User: The target is a YopX protein domain-containing protein from Rotaria, possibly just one domain of it. The site is a face of β-strands with neighbouring loops, mixing hydrophobic and acidic side chains. The binder is an antibody Fv with a heavy chain (HC) and a light chain (LC), and numbering runs sequentially along each chain.

Target sequence: MTINRSWLDGVWHGWGHTSFTWPIQLTVDSRTNSYILDYVGLGGKSRLERLEELDQEVYFREHLIEGENFSDQDLFIIYKIDENRLEFIAFDDKNLSISTNNVIGTGIMVKEINN

Starting Fv: VH: QVQLQESGPGLVKPSETLSLTCTVSGGDILVVIYSWGWIRQPPGKGLEWIGSIDYRLTANYNPSLKSRVTISVDTSKNQFSLKMNSMTAADTAVYYCARLLPLVQRNLRSQSRGFVLYWGQGTLVTVSS VL: QSALTQPPSVSGAPGQRVAISCTGSSANIGAGFAVHWYQQLPRTAPKLLIYGNDKRRSGVPDRFSGSQSGTSASLVITGLQPEDEADYFCQSWDSSTNSIVFGTGTKVTVL

Predicted complex (target, then binder):
């Protein structure tokens, strides 16, 4: 039996930027619908709820599961750049629209090398 | 897996009001990234956007139809509906419900206010006396 | 509401290349709004083929490609196959009417 896997599967390391830079690790297992965003060293952790998946981008809602002073319920759009690189944009959905005025963070991630 | 199904009458008399309902299965209607729309196609002709409603329950209508169209949501039934007053023979068409998604480019240079990701199967509405 | 202009029909033999133009204005494609393309087989609902000018939907063969320049867009089918015989519609946003706008539609015939 062949199990279908998302291009997003794996472990990704990177940074986001708001008024400061924050390190992140994204761990994805699409077979179990598990998308865990760790704000490495800052004490925050979130589960990303997959809302819609297109061929080169995935829309998520962030659900904070650990940490204080972290955003909750943000919208994340993760873009495939190539097999080893992602970009993302985060939006504050409390303004109830997806627009450039609601961008609260952007960032990049690179795929963990599997040896 | 999201599915959209239109329901309503196939025949409407001139001057009467069309009521169509779209039942959404496999996902909730009130999600920030989705808008829900109605599109029609007269037999043998092109596509015309009627209007759409977003998660805030804010509707946007085709200006040429705005005076006689209402789109609404019933969240308890996971449905959205089209009401179109004063039907005429020119309104004879296949009516599609649709789920729309905004496209946000990562470079932010090209934007879309919505494209149709999922279409219903369509229901023919004939306006005849 | 303005429609985007498409040729009423194009045709080609199997294996040939056909192109479908989608001509808009400075209020829609020329304002930077992306173009999307739908394929409609006879007596079926349309389905999304290309979105965001040039991105293929999952399951769409790579012989379909989209592009945009200025106030116009183009859908190209290379290696034309009999199953490509369908109606094709472009779509964008029109800022002057604050509306979704569709193209007039193009019937592709495979000879």
């Amino acid at each position: 039996m062949t199990i279908n896997r998302s291009w997003l599967d794996g472990v990704w390391h990177g940074w986001g930027h708001t008024s400061f830079t924050w390190p992140i690790q994204l761990t994805v297992d699409s077979r179990t619908n598990s998308y865990i965003l760790d704000y490495v060293g800052l004490g925050g952790k979130s589960r990303l709820e997959r809302l819609e998946e297109l061929d080169q981008e995935v829309y998520f809602r962030e659900h904070l599961i650990e940490g204080e002073n972290f955003s909750d319920q943000d919208l994340f759009i993760i873009y495939k750049i190539d097999e080893n690189r992602l970009e993302f944009i985060a939006f504050d959905d409390k303004n109830l629209s997806i627009s450039t005025n609601n961008v609260i963070g952007t960032g990049i991630m690179v795929k963990e090398i599997n040896n | 897996q999201v599915q959209l199904q239109e329901s309503g009458p196939g025949l409407v008399k001139p001057s009467e009001t069309l009521s169509l309902t779209c039942t959404v299965s496999g996902g909730d209607i009130l999600v920030v990234i989705y808008s829900w729309g109605w599109i029609r196609q007269p037999p043998g002709k092109g596509l015309e956007w009627i209007g759409s409603i977003d998660y805030r329950l804010t509707a946007n209508y085709n200006p040429s139809l705005k005076s006689r169209v209402t789109i609404s949501v019933d969240t308890s039934k996971n449905q959205f509906s089209l009401k179109m007053n004063s039907m005429t023979a020119a309104d004879t068409a296949v009516y599609y419900c649709a789920r729309l998604l905004p496209l946000v480019q990562r470079n932010l240079r090209s934007q879309s206010r919505g494209f149709v990701l999922y279409w219903g199967q369509g229901t023919l509405v004939t306006v005849s006396s | 509401q303005s429609a985007l202009t498409q040729p009423p029909s194009v045709s080609g033999a199997p294996g040939q290349r056909v192109a479908i133009s989608c001509t808009g204005s400075s209020a829609n494609i020329g304002a930077g709004f992306a173009v999307h393309w739908y394929q409609q087989l006879p007596r079926t609902a349309p389905k999304l083929l290309i979105y965001g000018n040039d991105k293929r939907r999952s399951g769409v063969p790579d012989r379909f490609s989209g592009s945009q320049s200025g106030t116009s867009a183009s859908l190209v089918i290379t290696g034309l196959q009999p199953e490509d015989e369908a109606d094709y519609f472009c779509q964008s946003w029109d800022s002057s009417t604050n509306s979704i706008v569709f193209g007039t539609g193009t019937k592709v015939t495979v000879l």

How does the Fv sit on that site?

Expert: All structures and effects on binding here come from computation, with nothing measured in an assay. HC CDR-H3 lies across the strands, from target Glu52 and Tyr59 to Tyr79 and Glu87. CDR-H1 sits by target Leu51 and Leu75, CDR-H2 by the loop carrying Leu96, and the LC by Leu54 and Asp55. Each candidate is compared with the parent sequence, meaning the best design so far.

User: What does HC Y55E, in CDR-H2, do?

Expert: It is predicted to be harmless, though no better, so the parent sequence stays. HC Tyr55 rests against target Leu96 and hydrogen-bonds to its backbone, whereas glutamate only grazes that residue. HC Pro102 meanwhile picks up contact with target Ile98. The tyrosine's contacts appear dispensable.

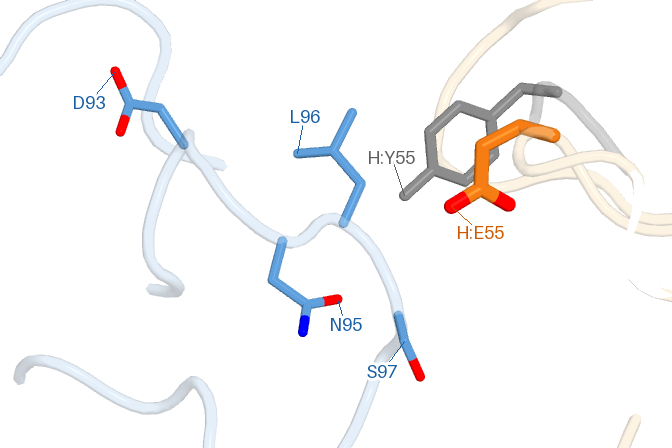
HC Y55E near target Asp93, Asn95, Leu96 and Ser97, with the old side chain gray, the new one orange and target residues blue. Here and below, any dashes link polar atoms that lie close in one sampled model; some don't hold up in repeat predictions, and the text doesn't count them.

User: And LC W93I, in CDR-L3?

Expert: No real change is predicted, and it is not kept. LC Trp93 has no lasting contact with the target, while isoleucine meets target Ile98. However, the pose shifts and HC Arg106 comes away from target Ile81, so the new hydrophobic contact may be offset elsewhere.

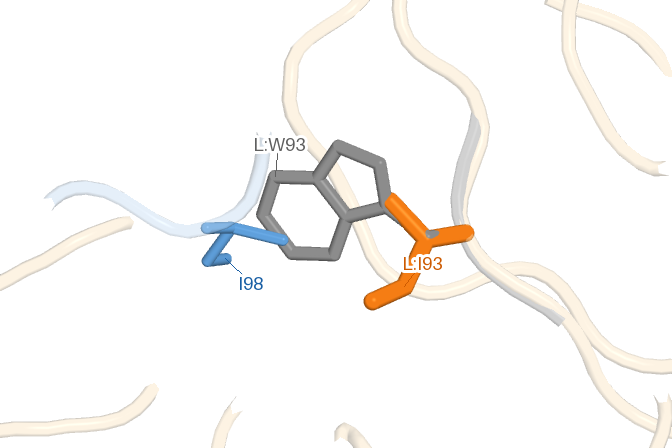
LC W93I beside target Ile98, with the old binder laid onto the new pose.

User: How does HC I33D fare in CDR-H1?

Expert: It is a predicted loss and is dropped. HC Ile33 nestles against target Leu51, Tyr59 and Leu75, and with aspartate the Fv cannot be placed reliably. Putting a negative charge into that nonpolar patch, close to target Glu52, is probably costly.

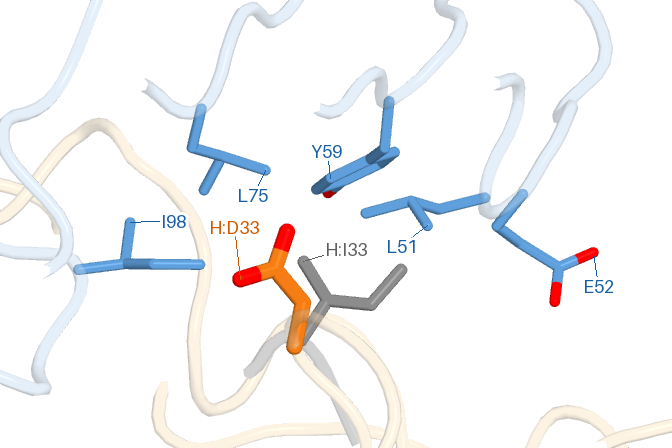
HC I33D laid onto the earlier design's pose, near target Leu51, Glu52, Tyr59 and Leu75.

User: What about HC L101F with HC L103R, both in CDR-H3?

Expert: The pair is predicted to be harmful, so neither carries forward. HC Leu101 fits against target Glu52, Leu54 and Tyr59, and HC Leu103 lightly brushes Glu57 and Tyr59. The candidate has no dependable binding pose. A bulky ring might crowd the first spot, or a long charged side chain might unsettle the second, but their effects cannot be separated.

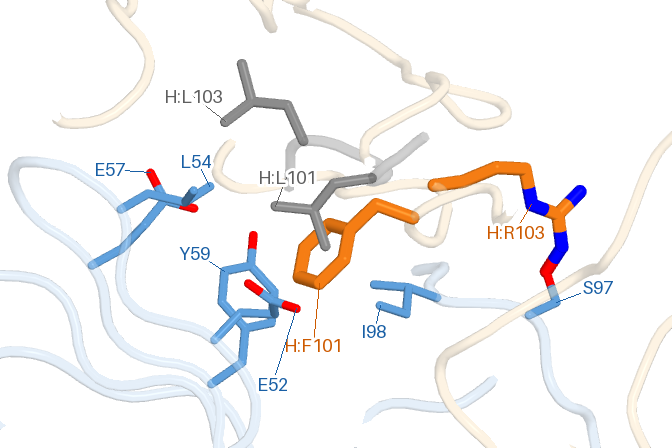
HC L101F and L103R with target Glu52, Leu54, Glu57 and Tyr59.

User: Suppose HC L103Q is combined with LC S58I, in CDR-L2?

Expert: Together they are predicted to be harmless, and the parent sequence stands. HC Gln103 hydrogen-bonds to target Glu57, which leucine cannot do with its side chain. LC Ile58 only skims target Asp55, losing the backbone hydrogen bond that serine had, and HC Pro102 gains contact with target Ile98. These changes may cancel, or each may matter little.

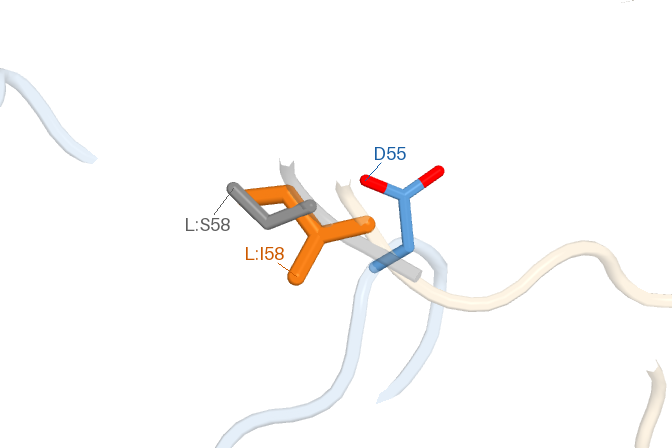
LC S58I beside target Asp55.

User: What happens with HC R106T, in CDR-H3?

Expert: A loss is predicted, and arginine stays. HC Arg106 lays its long side chain along target Tyr79, Ile81 and Glu87 and forms a salt bridge with Glu87. With threonine, the pose becomes uncertain. It lacks both the reach and the charge, which likely removes an anchor at this end of the site.

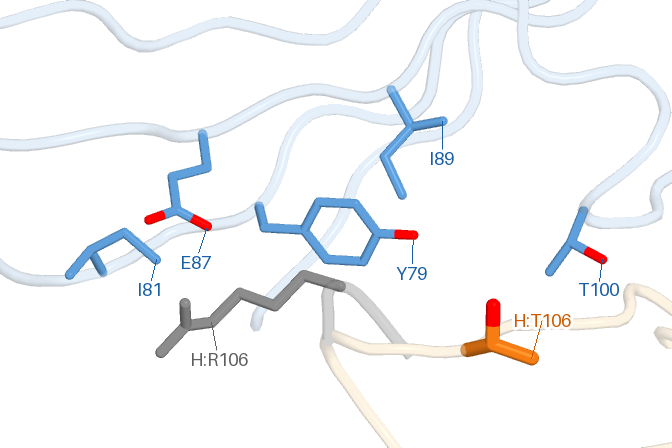
HC R106T laid onto the earlier design's pose, near target Tyr79, Ile81, Glu87 and Ile89.

User: And LC S58R?

Expert: The prediction is essentially no change, so it is not adopted. LC Arg58 keeps serine's backbone hydrogen bond to target Asp55 and adds a salt bridge with it. That aspartate already pairs with LC Arg57, and water competes for charges at an interface's edge, which may be why the addition brings so little.

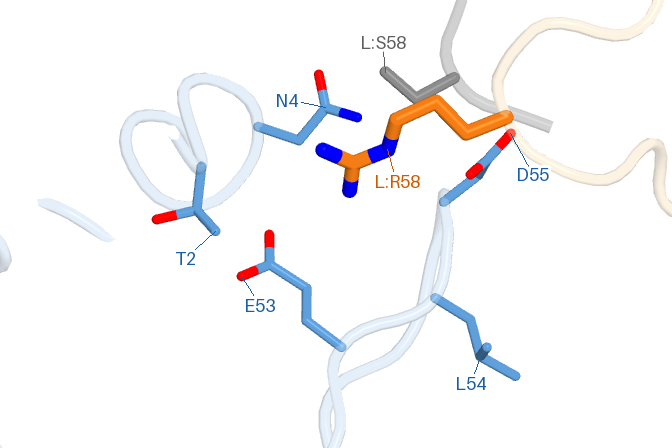
LC S58R near target Glu53, Leu54 and Asp55.

User: What comes of HC G114T, in CDR-H3?

Expert: It is a predicted gain, and this candidate becomes the parent sequence. Neither glycine nor threonine holds a contact with the target, and HC Leu117 even loses its contact with target Leu54, so the contacts do not explain the result. One possibility is that threonine restricts a long, flexible loop to more suitable shapes.

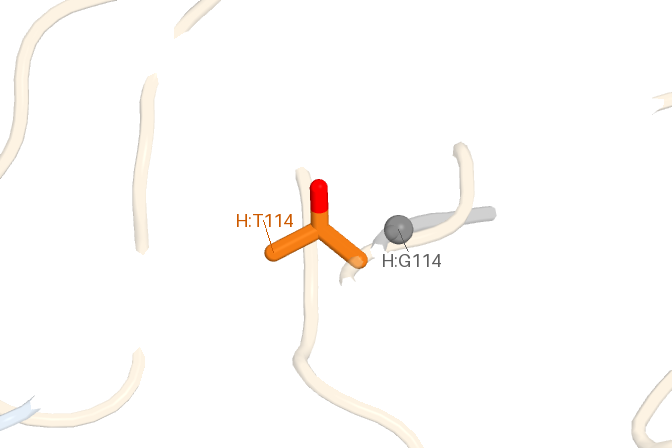
HC G114T, with no target residue close enough to be drawn.

User: How about HC Q111P, in the same loop?

Expert: It is predicted to be helpful and joins Thr114 in the parent sequence. HC position 111 has no persistent target contact before or after. Proline's ring limits backbone rotation, so it might help set the shape of CDR-H3, though that is only an inference.

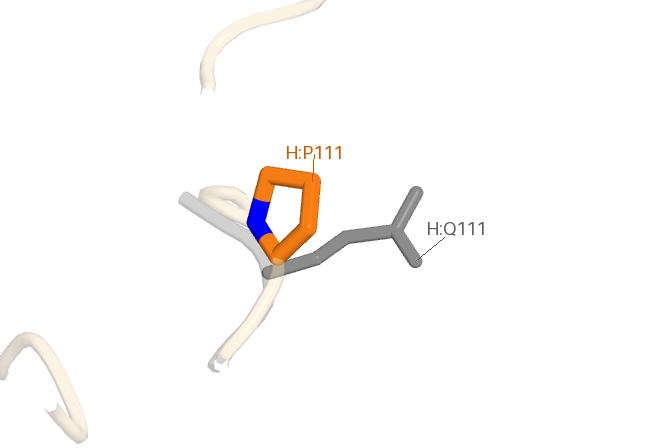
HC Q111P, with no target residue near enough to appear.

User: What about HC R56H, in CDR-H2, together with HC P102I, in CDR-H3?

Expert: The pair gives a predicted gain, and both carry forward. HC Arg56 only brushes target Asn95, Leu96 and Ser97, while histidine settles against Lys94 and hydrogen-bonds to its backbone. HC Ile102 keeps proline's backbone hydrogen bond to target Tyr59 and trades contact with Ile98 for Leu96. HC Val32 also moves from target Leu75 to Asp93.

A largely neutral histidine may suit a lysine neighbour better than arginine does, and isoleucine offers a hydrophobic partner for leucine. Neither substitution appears alone, so the credit belongs to the pair.

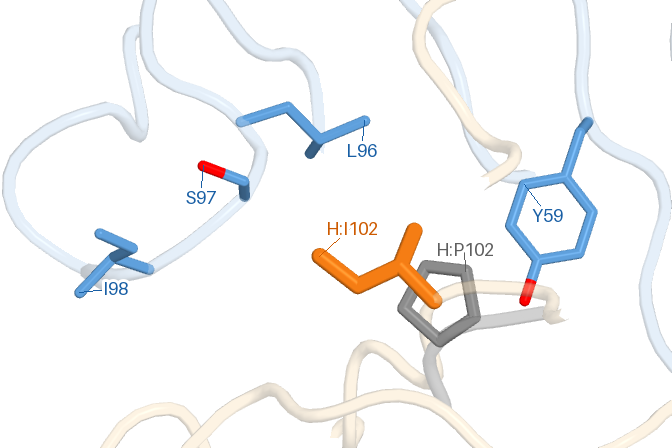
HC P102I with target Tyr59, Leu96, Ser97 and Ile98.

User: What does LC Y51M, in the framework, do?

Expert: It is predicted to be harmful and is set aside. In the current parent sequence, LC Tyr51 lies against target Leu54 and Glu57 and hydrogen-bonds to Glu57. Methionine retains only the Leu54 contact. The spot seems to suit tyrosine's combination of a ring for packing and a hydroxyl for the acid.

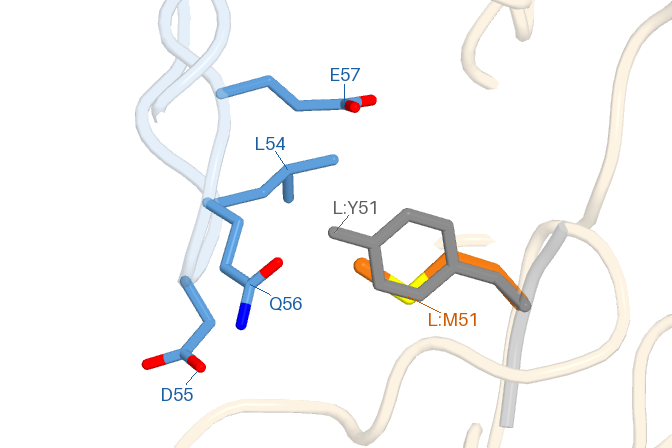
LC Y51M near target Leu54, Asp55, Gln56 and Glu57.

User: And LC W93L?

Expert: That brings a large predicted loss, so tryptophan stays. Unlike tryptophan, LC Leu93 presses against target Ile98 and Ser99. LC Asn98 gains a hydrogen bond to Ser99, and LC Ile100 reaches Ile98. But the pose shifts: HC Val32 leaves target Leu96, HC Ile33 leaves Leu75, and HC Ile102 loses its backbone hydrogen bond to Tyr59.

The new LC contacts seem to come at the expense of more valuable HC ones. Isoleucine here also shifts the pose, though without a net cost and in an earlier parent sequence.

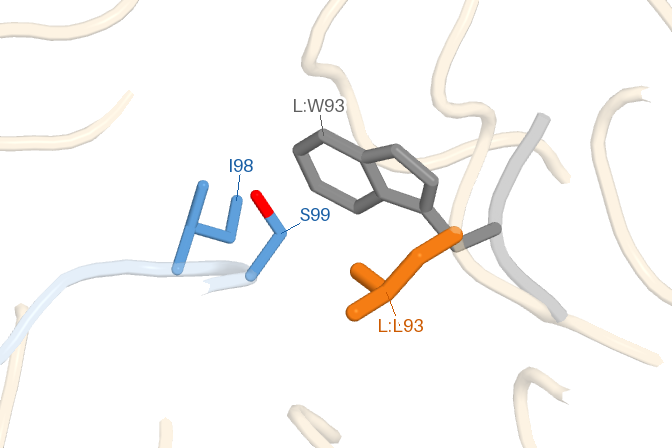
LC W93L beside target Ile98 and Ser99.

User: How does HC R99Y, at the base of CDR-H3, fare?

Expert: The result is a predicted loss, and it is not kept. HC Arg99 forms a salt bridge with target Glu52, while tyrosine finds no stable partner on the target. Losing the positive charge opposite that acid is the likely cause.

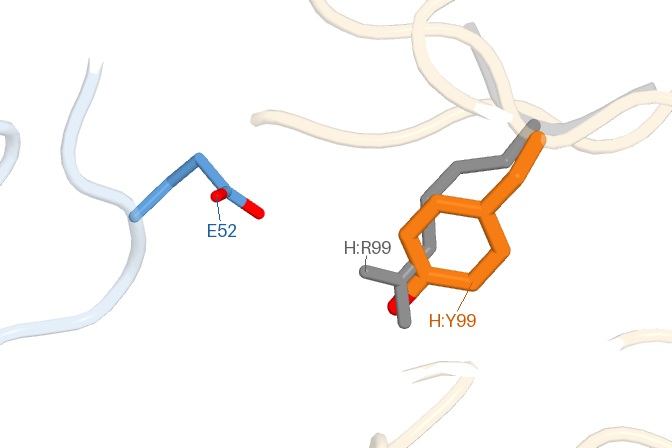
HC R99Y with target Glu52.

User: What about HC V32I, in CDR-H1, with HC L103G?

Expert: This candidate is predicted to be very harmful and is discarded. HC Ile32 keeps valine's contact with target Leu96 and exchanges Asp93 for Leu75. HC Gly103 still grazes target Tyr59 but no longer Glu57. Nearby, HC Leu101 loses target Leu54, and the hydrogen bonds from HC Ile102 to Tyr59 and LC Tyr51 to Glu57 disappear.

A new salt bridge from HC Arg113 to target Glu57 and a contact from LC Trp93 to target Ile98 do not compensate. This candidate alone cannot show which substitution is responsible.

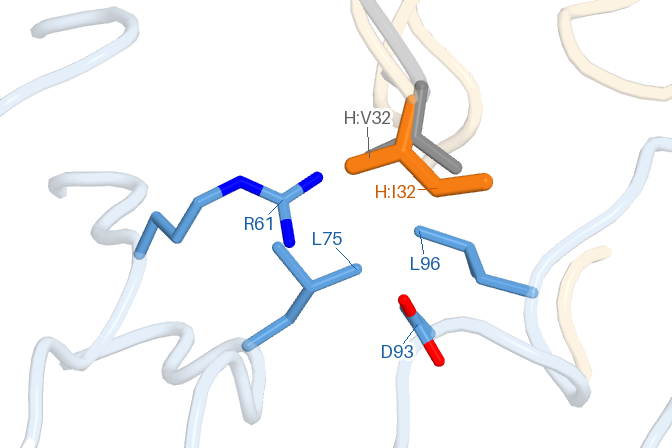
HC V32I near target Arg61, Leu75, Asp93 and Leu96.

User: And HC L103G by itself?

Expert: It is a large predicted loss too, so the glycine is enough to do the damage, and leucine stays. HC Ile102 again loses its backbone hydrogen bond to target Tyr59. LC Tyr51 loses both its packing and its hydrogen bond with target Glu57, which pairs with HC Arg113 instead.

Leucine makes little direct contact here, and glutamine is tolerated in an earlier double substitution. That suggests the trouble is glycine's flexibility or missing bulk, which could loosen the neighbouring backbone.

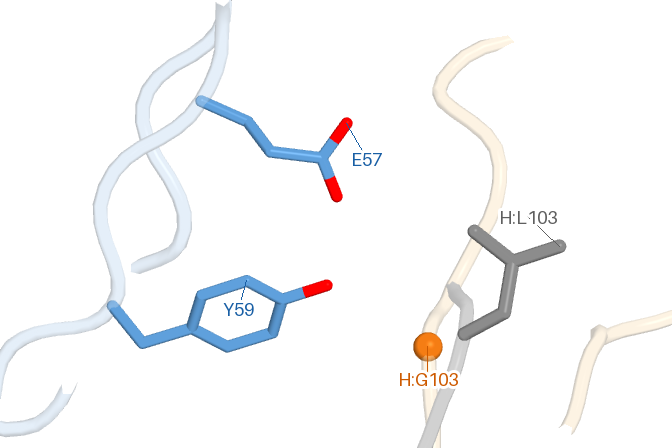
HC L103G beside target Glu57 and Tyr59.

User: What happens with LC R56N, in CDR-L2, plus LC W93L?

Expert: A large loss is predicted, leaving the parent sequence unchanged. LC position 56 only skims target Asp55 with either side chain. LC Leu93 again meets target Ile98 and Ser99, while HC Val32 leaves Leu96 and HC Ile33 leaves Leu75. LC Ser58 also loses its backbone hydrogen bond to target Asp55.

There are new contacts from HC Val32 to target Leu75 and HC Val104 to Ile89, and a hydrogen bond from HC His56 to the Asp93 backbone. Since W93L alone is already a large predicted loss, R56N offers no rescue, and its own effect is unclear.

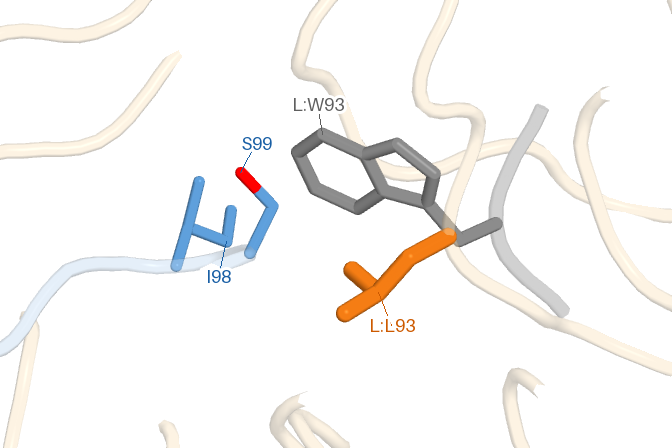
LC W93L, from the candidate that also carries LC R56N, with target Ile98 and Ser99.

User: Which design comes out best overall?

Expert: The one carrying HC R56H, P102I, Q111P and G114T, with the LC unchanged. It is a large predicted gain over the start, although confidence in its modelled interface is only moderate.

Best design: VH: QVQLQESGPGLVKPSETLSLTCTVSGGDILVVIYSWGWIRQPPGKGLEWIGSIDYHLTANYNPSLKSRVTISVDTSKNQFSLKMNSMTAADTAVYYCARLLILVQRNLRSPSRTFVLYWGQGTLVTVSS VL: QSALTQPPSVSGAPGQRVAISCTGSSANIGAGFAVHWYQQLPRTAPKLLIYGNDKRRSGVPDRFSGSQSGTSASLVITGLQPEDEADYFCQSWDSSTNSIVFGTGTKVTVL

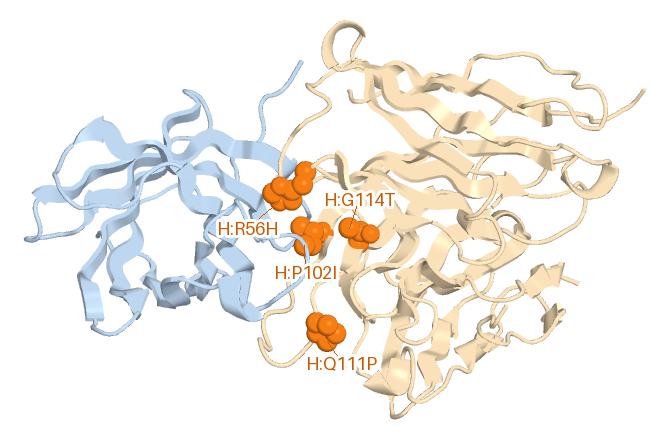
The whole final complex, with the target pale blue, the binder pale orange and side chains that differ from the start as orange spheres.

User: So what does this target want from a binder?

Expert: The predictions favor hydrophobic packing on the strands, with charged or polar partners for the surrounding acids. HC position 33 suits a nonpolar side chain against target Leu51, Tyr59 and Leu75. Arginines at HC 99 and 106 pair with target Glu52 and Glu87, and tyrosine at LC 51 serves both Leu54 and Glu57. HC Tyr34, Leu101, Val104 and Leu108 also line the modelled interface, though none is varied alone.

HC His56 and Ile102 are favored as a pair against the target loop holding Lys94 and Leu96. HC Pro111 and Thr114 are predicted to help without contacting the target, perhaps by shaping CDR-H3. HC 55 and LC 58 look tolerant of change.

The predictions argue against aspartate at HC 33, glycine at HC 103, the HC L101F and L103R pair, leucine at LC 93, and giving up either anchoring arginine or LC Tyr51. They favor preserving the HC's fit on the strands, including the backbone hydrogen bond to target Tyr59, over adding contacts at the edges.